# Reworking a minibinder for archaeal Spt5

The surface this binder covers on Spt5, an archaeal transcription elongation factor, is an exposed β-strand edge, an acidic helix beside it and some nearby loops. The binder has 65 residues and lays one of its own strands along that edge.

Target sequence: MLFIIKVTTNKEEKAMEMIEDRVVKKGLNVYAIARPHGLRGYIILEAAERESAEEAAFNLPYVKGIIGKTVTYEEIKNMIEPKIEDIKIEVGDIVEMIGQTFKGEKAKVTRIDKQKGEVVVSLLGASVPIPVTVKIDNIKVIRREEKEEEKEEEAKDSKSLGDELSEEFQ

Starting binder: GRYLDNPRAEIQLRDAGEPRRFVAEEVIYDERSPFVRVRAGGTTILIRKENFVLEPDALARLLAQ

This is the structural model for those sequences.
Amino acid sequence: MLFIIKVTTNKEEKAMEMIEDRVVKKGLNVYAIARPHGLRGYIILEAAERESAEEAAFNLPYVKGIIGKTVTYEEIKNMIEPKIEDIKIEVGDIVEMIGQTFKGEKAKVTRIDKQKGEVVVSLLGASVPIPVTVKIDNIKVIRREEKEEEKEEEAKDSKSLGDELSEEFQ
Amino acid sequence: GRYLDNPRAEIQLRDAGEPRRFVAEEVIYDERSPFVRVRAGGTTILIRKENFVLEPDALARLLAQ
């Protein structure tokens, strides 16, 4: 169950520490405590039941109390998951594919769609440019190219595809 | 605690259904606490260690500290 807890503005981290200490000391069934991005004066708490959340937040400095009914993850996910625009990825970056598709392949970022959380990459090591659209959370930046985005076409060749084929033959 | 810079990690919230993958800015492990502290994109999460998974490479770097 997810709860919203009102806390003193700018004391969210302190309130989280106070709640954590009580949860540990009393062995409460609280699974997570989160300070959302972009919202001050509130924190989110996941507990097995309302009674555990209430006890975790009862009579603590900076903690004003649980507000409203429980919420679903879908209602708060935009405040908990990192903002796509805060992900440090740029066109020209060399990335490694870590999702199910193309796992282990290296690629160069050619286009970024932050609204959809997707990027278009060109697989390195292919004899022809192969554009692939993948989610940003399915790539890992391994080399950042700045001011010379066009120069790394030679860096996109052979290496990752060759490594992928070698692993398959083992 | 121990630090990692930009590790990929998974958290499991019971209400979220599937685990949520993200790039953390900072992971702080305290051996005395059942919680790990994770920072990403202005969000701070304290989550029970059993509900938090680091990628193997990130875990190896953390343990080598």
């Amino acid at each position: 169950m997810l709860f919203i807890i009102k806390v003193t503005t700018n004391k969210e981290e302190k309130a989280m520490e106070m709640i954590e200490d009580r949860v540990v000391k009393k062995g409460l069934n609280v699974y997570a405590i989160a300070r959302p991005h972009g919202l001050r004066g509130y924190i989110i708490l996941e507990a097995a039941e309302r009674e555990s959340a209430e006890e975790a937040a009862f009579n603590l400095p900076y903690v004003k109390g649980i507000i409203g009914k429980t919420v679903t993850y879908e209602e708060i996910k935009n405040m908990i998951e990192p903002k796509i625009e805060d992900i440090k990825i740029e066109v020209g970056d060399i990335v490694e594919m870590i999702g199910q598709t193309f796992k282990g392949e290296k690629a160069k970022v050619t286009r970024i769609d932050k609204q959809k959380g997707e990027v278009v990459v060109s697989l390195l090591g292919a004899s022809v440019p192969i554009p692939v659209t993948v989610k940003i959370d399915n790539i890992k930046v391994i080399r950042r190219e700045e001011k010379e985005e066009e120069k790394e076409e030679e860096a996109k060749d052979s290496k990752s595809l060759g490594d992928e084929l070698s692993e398959e033959f083992q | 605690g121990r630090y990692l810079d930009n590790p990929r990690a998974e958290i499991q919230l019971r209400d979220a259904g599937e685990p949520r993958r993200f790039v953390a800015e900072e992971v702080i492990y305290d051996e005395r606490s059942p919680f790990v502290r994770v920072r990403a994109g202005g969000t701070t999460i304290l989550i029970r260690k059993e509900n938090f998974v680091l990628e193997p490479d990130a875990l190896a770097r953390l343990l080598a500290q």

Every structure here is modelled, and each change is judged from a predicted interface rather than an experiment. Changes are always in the binder, and each variant is compared with the running best.

## P7V

Problem: P7, in strand 1, has no stable contact with the target. What does valine do there?

Solution: The change is expected to help, and it is kept. V7 makes no stable contact either, so the interface offers no explanation. Valine may simply suit a strand better than proline, which lacks a backbone NH.

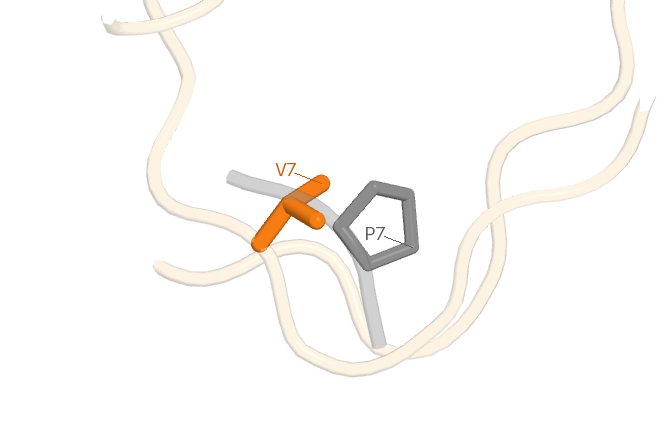
P7V, with no target residue close enough to draw; close-ups show old side chains in gray, new ones in orange and target residues in blue. Dashes in these pictures mark polar contacts in a single prediction; a bond that most other predictions lack is treated as absent in the text.

## D5Y/F35Y

Problem: D5, in strand 1, has no lasting target contact, while F35, in strand 3, rests on target E20, V23 and V24. How do two tyrosines fare?

Solution: Predicted affinity increases, and both carry forward. The binder shifts, and Y5 packs against target I98, I139 and K140 while forming a backbone hydrogen bond with D137. Y35 still covers target V23 and V24 and adds a hydrogen bond to the V30 backbone. Either tyrosine could be responsible.

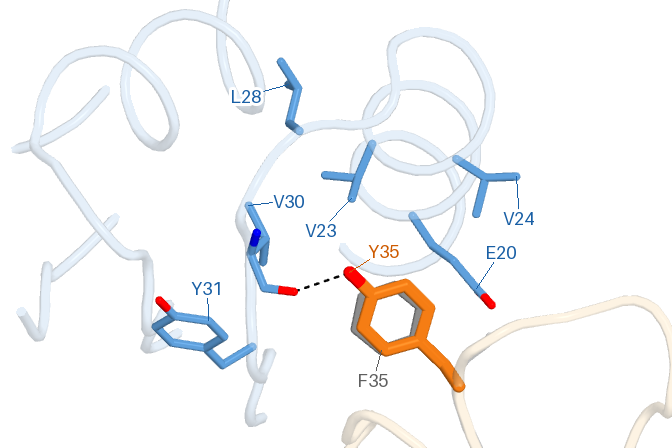
F35Y near target E20, V23, V24 and V30, with the old binder laid onto the new pose.

## T43N

Problem: T43, in strand 4, leans on target I80. What happens with asparagine?

Solution: Predicted binding holds level, so T43 stays. N43 touches target P36 and hydrogen-bonds to the backbones of H37, M79 and I80. Those bonds may only repay the cost of taking an amide out of water.

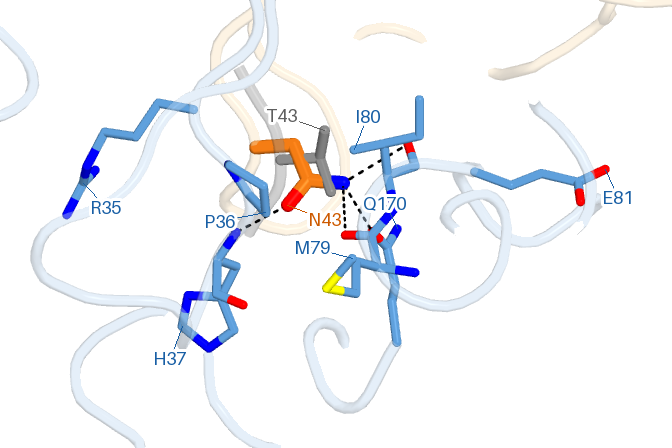
T43N among target P36, H37, M79 and I80.

## R14H

Problem: Loop residue R14 lies against target Y31 and E46, and its backbone hydrogen-bonds to E46. How does histidine compare?

Solution: It is an equivalent predicted binder and is not adopted. H14 retains the Y31 contact and the backbone bond, suggesting that arginine's charge is dispensable.

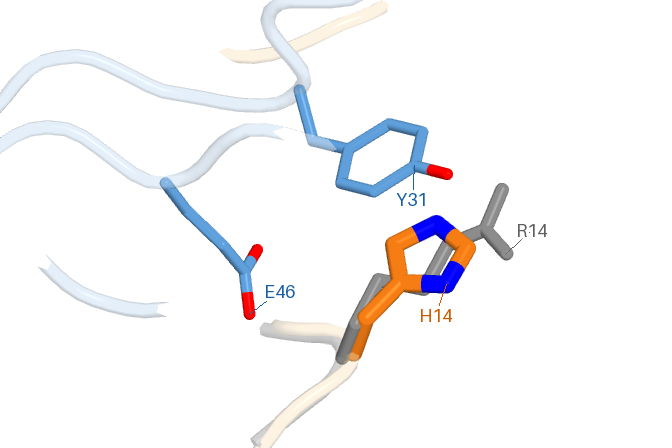
R14H beside target Y31 and E46.

## R37E/A58E

Problem: R37, in strand 3, forms salt bridges with target E13 and E20. A58, in the helix, grazes target D137. What do two glutamates do?

Solution: They are expected to hurt and are dropped. Neither holds a contact, the binder shifts, and Y5 loses target I98. Both put negative charge near acidic target residues, so repulsion is plausible, though their effects cannot be separated.

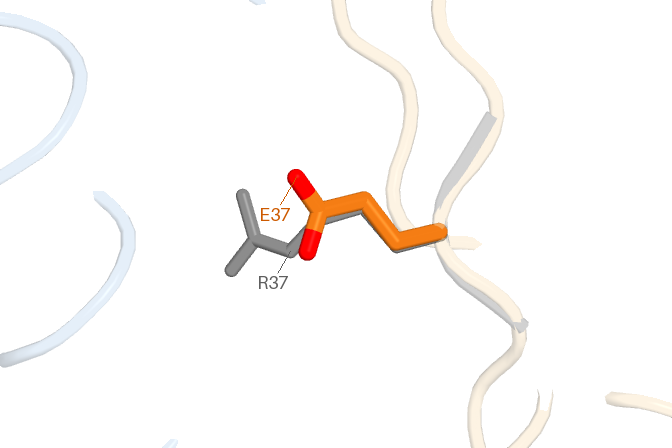
R37E, with the old binder laid onto the new pose and no target residue close enough to draw.

## Y5Q/R61N

Problem: Y5 covers target I98, I139 and K140. In the helix, R61 bridges to target D137 but also touches the like-charged K135. What comes of two neutral amides?

Solution: Predicted affinity is about the same, and the running best stands. Q5 keeps only target K140, N61 hydrogen-bonds to target N138, and binder E25 gains a salt bridge with target K88. Gains and losses may cancel.

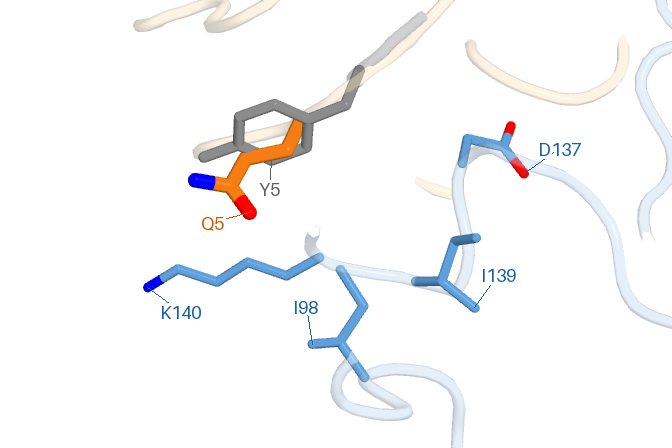
Y5Q near target I98, D137, I139 and K140.

## L13I/S33D

Problem: In the binder's loops, L13 touches target E46 and Y73, and S33 hydrogen-bonds to target E20. What follows from isoleucine and aspartate?

Solution: The pair is expected to make little difference and is left behind. I13 keeps target Y73, while D33 trades the hydrogen bond for a like charge near E20. That looks unfavorable, so the contacts do not explain the tie.

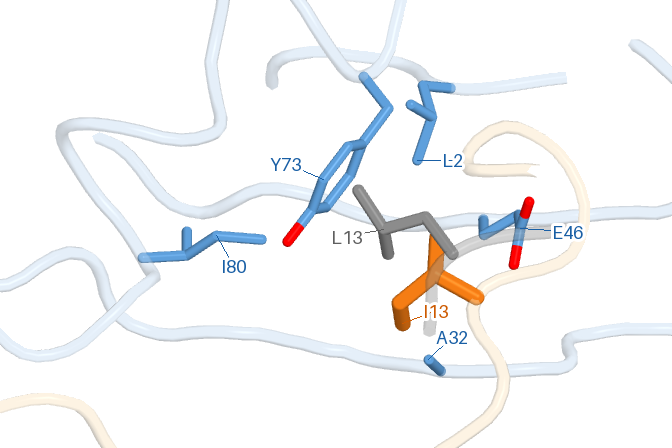
L13I near target E46 and Y73.

## Y35V

Problem: Y35 sits on target V23 and V24 and bonds to the V30 backbone. Does side-chain size matter here?

Solution: Predicted binding barely moves, and Y35 remains. V35 gives up those contacts and touches target E20 instead. Apparently neither the ring nor its hydroxyl is essential.

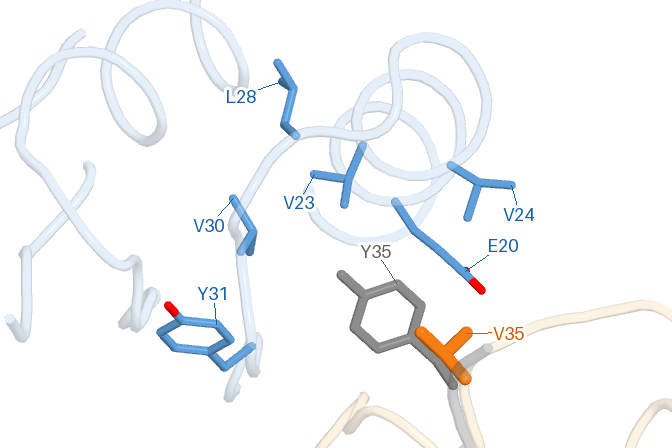
Y35V beside target E20, V23, V24 and V30.

## P34L/A64G

Problem: Loop residue P34 rests on target V24, and the backbone of A64, in the helix, hydrogen-bonds to target Q100. What do leucine and glycine bring?

Solution: This is a poorer predicted binder and is discarded. Both positions lose their contacts, and the binder's first strand loses several with target D137. Proline may have held the loop in shape, or glycine may loosen the helix.

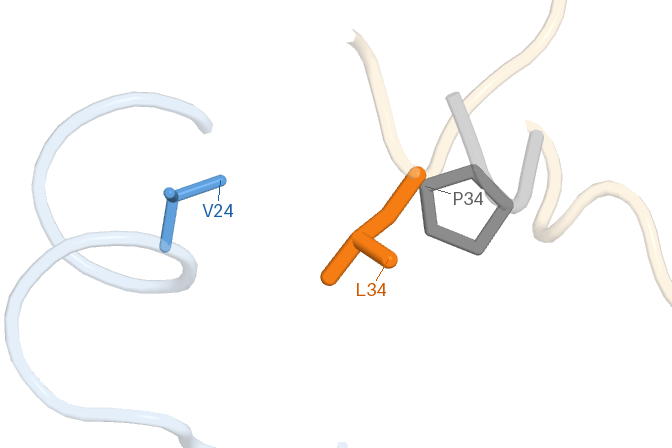
P34L next to target V24.

## D15E/F22M

Problem: Loop residue D15 touches target L2 and Y73, with hydrogen bonds to Y73 and E46. F22, in strand 2, lies on target P82. How do glutamate and methionine perform?

Solution: The variant is a better predicted binder and becomes the running best. E15 leaves target Y73, packs against M1 and L2 and hydrogen-bonds to the M1 backbone. Its own backbone still bonds to target E46, despite their like charges. M22 stays on target P82. Glutamate's longer reach or methionine's flexibility may improve the fit, but neither is tested alone.

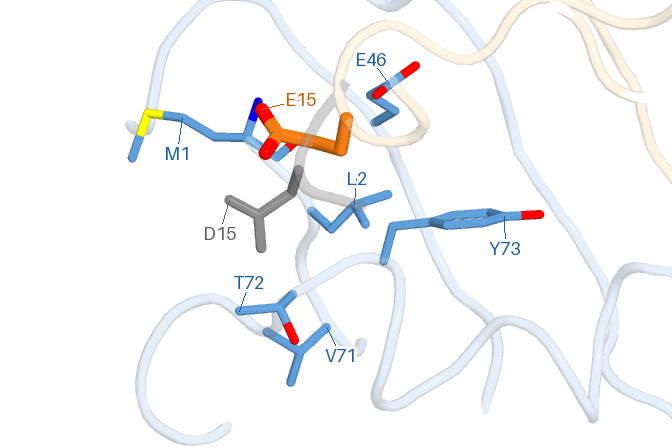
D15E among target M1, L2, E46 and Y73.

## V23R/T43N

Problem: V23, in strand 2, touches target I87. T43 now contacts target I80 and bonds to the M79 backbone. What happens with arginine and asparagine?

Solution: No real change in affinity is predicted, and neither is kept. R23 still touches target I87, presumably with its hydrocarbon stem. N43 again reaches target P36 and bonds to the H37 and I80 backbones, apparently another even trade.

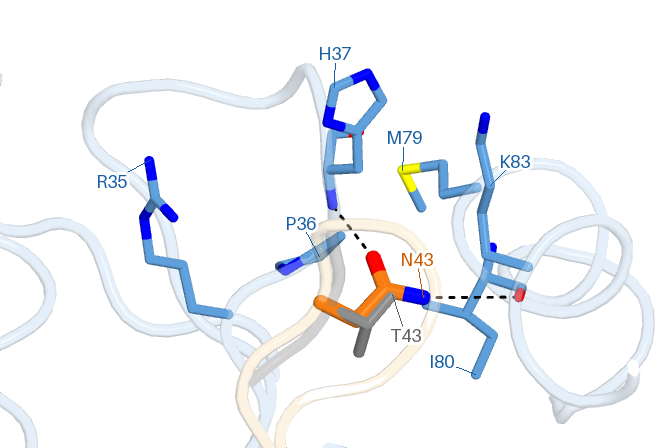
T43N near target P36, H37, M79 and I80.

## Y35W/R48I

Problem: Y35 lies on the target helix and bonds to the V30 backbone. R48, in strand 4, packs against target Y31 and pairs with its backbone. How do tryptophan and isoleucine fit?

Solution: Predicted affinity decreases, so both are set aside. W35 touches target V23 and V30 through I33 but lacks the V30 hydrogen bond, and binder S33 loses its bond to target E20. I48 preserves the Y31 contacts. Since valine was tolerated at 35, crowding seems likelier than the missing V30 bond, though losing arginine's charge could also matter.

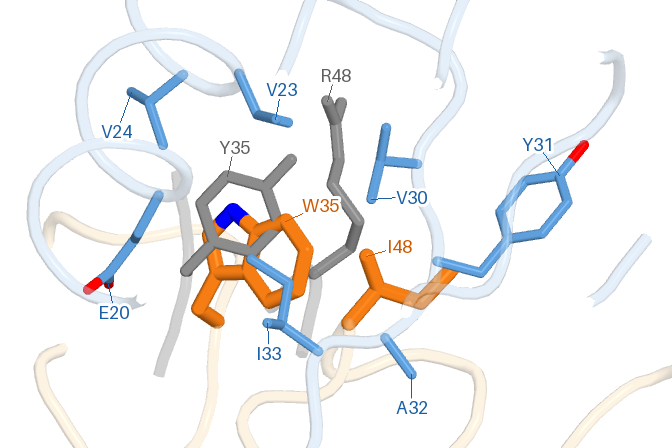
Y35W/R48I along target V23 and V30 through I33.

## V7R/L46M

Problem: V7 now brushes target D137. L46, in strand 4, packs against target M16 and E20 and pairs with the I33 backbone. What is the effect of arginine and methionine?

Solution: Together they are expected to hurt and go no further. R7 gains a salt bridge with target D137, and M46 keeps leucine's contacts, so the contacts leave the decline unexplained. Valine may support the strand better, or leucine may fit more snugly.

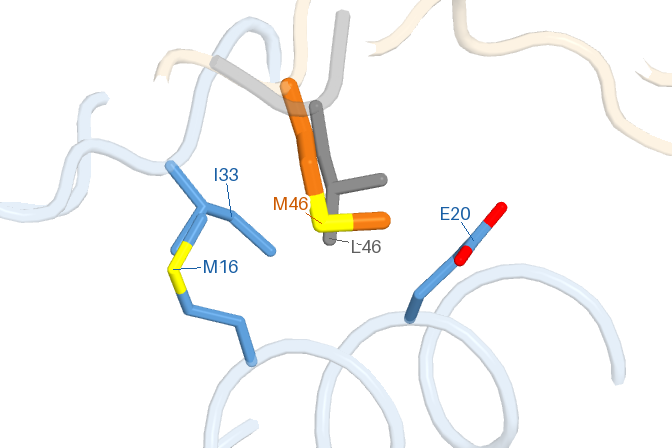
L46M against target M16, E20 and I33.

## Y5D

Problem: Y5 now touches target I98 and K140. What does restoring aspartate do?

Solution: Predicted affinity is essentially unchanged, and Y5 stays. D5 has no stable contact, and binder N6 loses target I136 and I139. As the glutamine variant hinted, this patch seems to contribute little, at least in the current design.

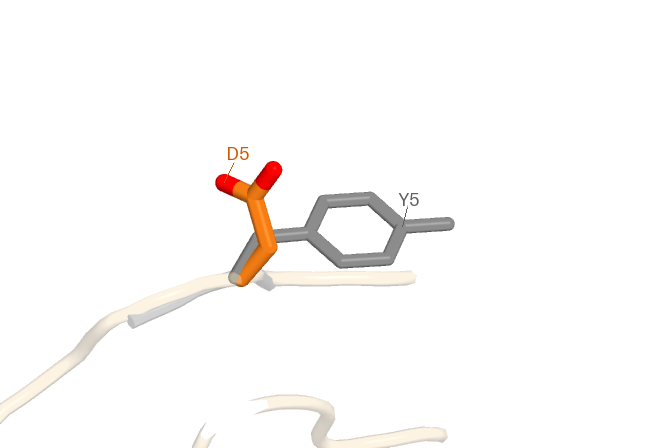
Y5D, with the old binder laid onto the new pose and no target residue close enough to draw.

## R48K

Problem: R48 meets target Y31 through packing and a backbone hydrogen bond. How does lysine compare?

Solution: The swap is expected to be neutral and is not taken up. K48 keeps both interactions, as might be expected of another long, positive side chain.

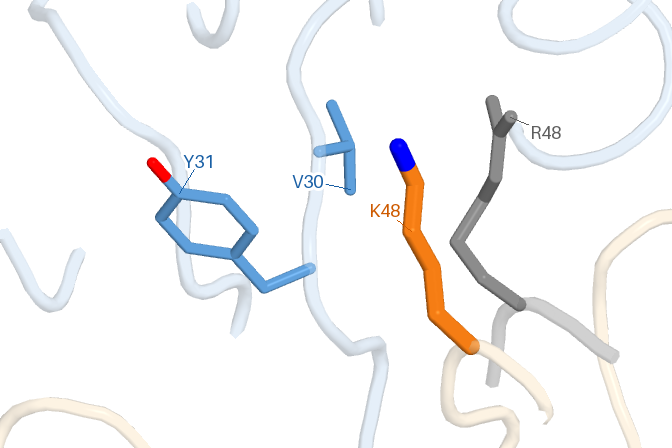
R48K beside target V30 and Y31.

## Y5K/R14L

Problem: Y5 contacts target I98 and K140, while R14 contacts target Y31 and E46. What do lysine and leucine change?

Solution: The result is a poorer predicted binder, so the running best stands. K5 has no stable contact, and L14 keeps target Y31 and the backbone bond to E46. Similar losses were tolerated with D5 and H14. Perhaps target K140 repels lysine, or position 14 prefers a polar residue.

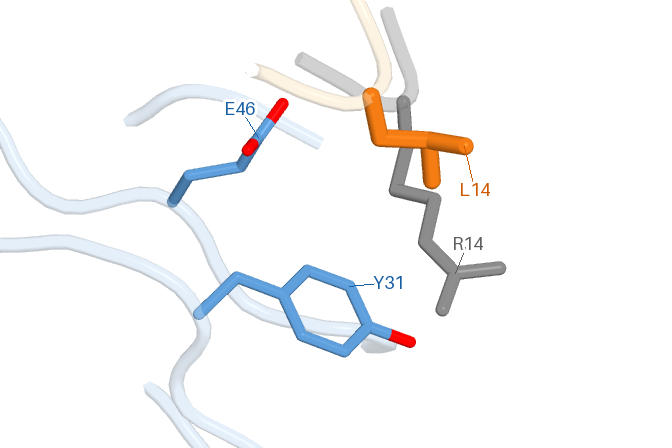
R14L beside target Y31 and E46.

## The best design

The best design carries D5Y/P7V/D15E/F22M/F35Y. It is a far better predicted binder than the start, with a confidently modelled interface.

Final binder: GRYLYNVRAEIQLREAGEPRRMVAEEVIYDERSPYVRVRAGGTTILIRKENFVLEPDALARLLAQ

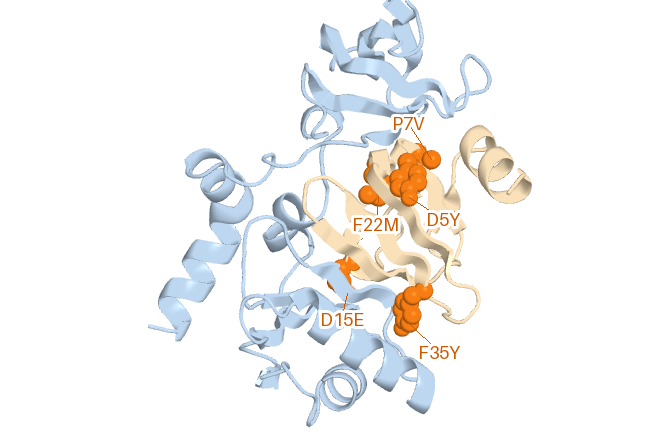
The final complex, with the target pale blue, the binder pale orange and changed side chains as orange spheres.

## What Spt5 wants from a binder

The predictions favor a strand whose backbone at positions 44, 46 and 48 pairs with target R35, I33 and Y31. Facing the target helix, they favor leucine at 46, proline at 34 and arginine at 37 for the glutamates. Tyrosine or valine suits 35, and arginine or lysine suits 48.

Elsewhere, they favor valine over proline at 7, arginine or histidine at 14, and glutamate at 15 for target M1 and L2, together with methionine at 22 on target P82. Positions 5, 23 and 43 allow some variety.

The changes to avoid were all tested in pairs, so blame is uncertain: R37E/A58E beside acidic target residues, the potentially loosening P34L/A64G, the more hydrophobic Y35W/R48I, and also V7R/L46M and Y5K/R14L. Extra hydrogen bonds or salt bridges do not guarantee higher predicted affinity.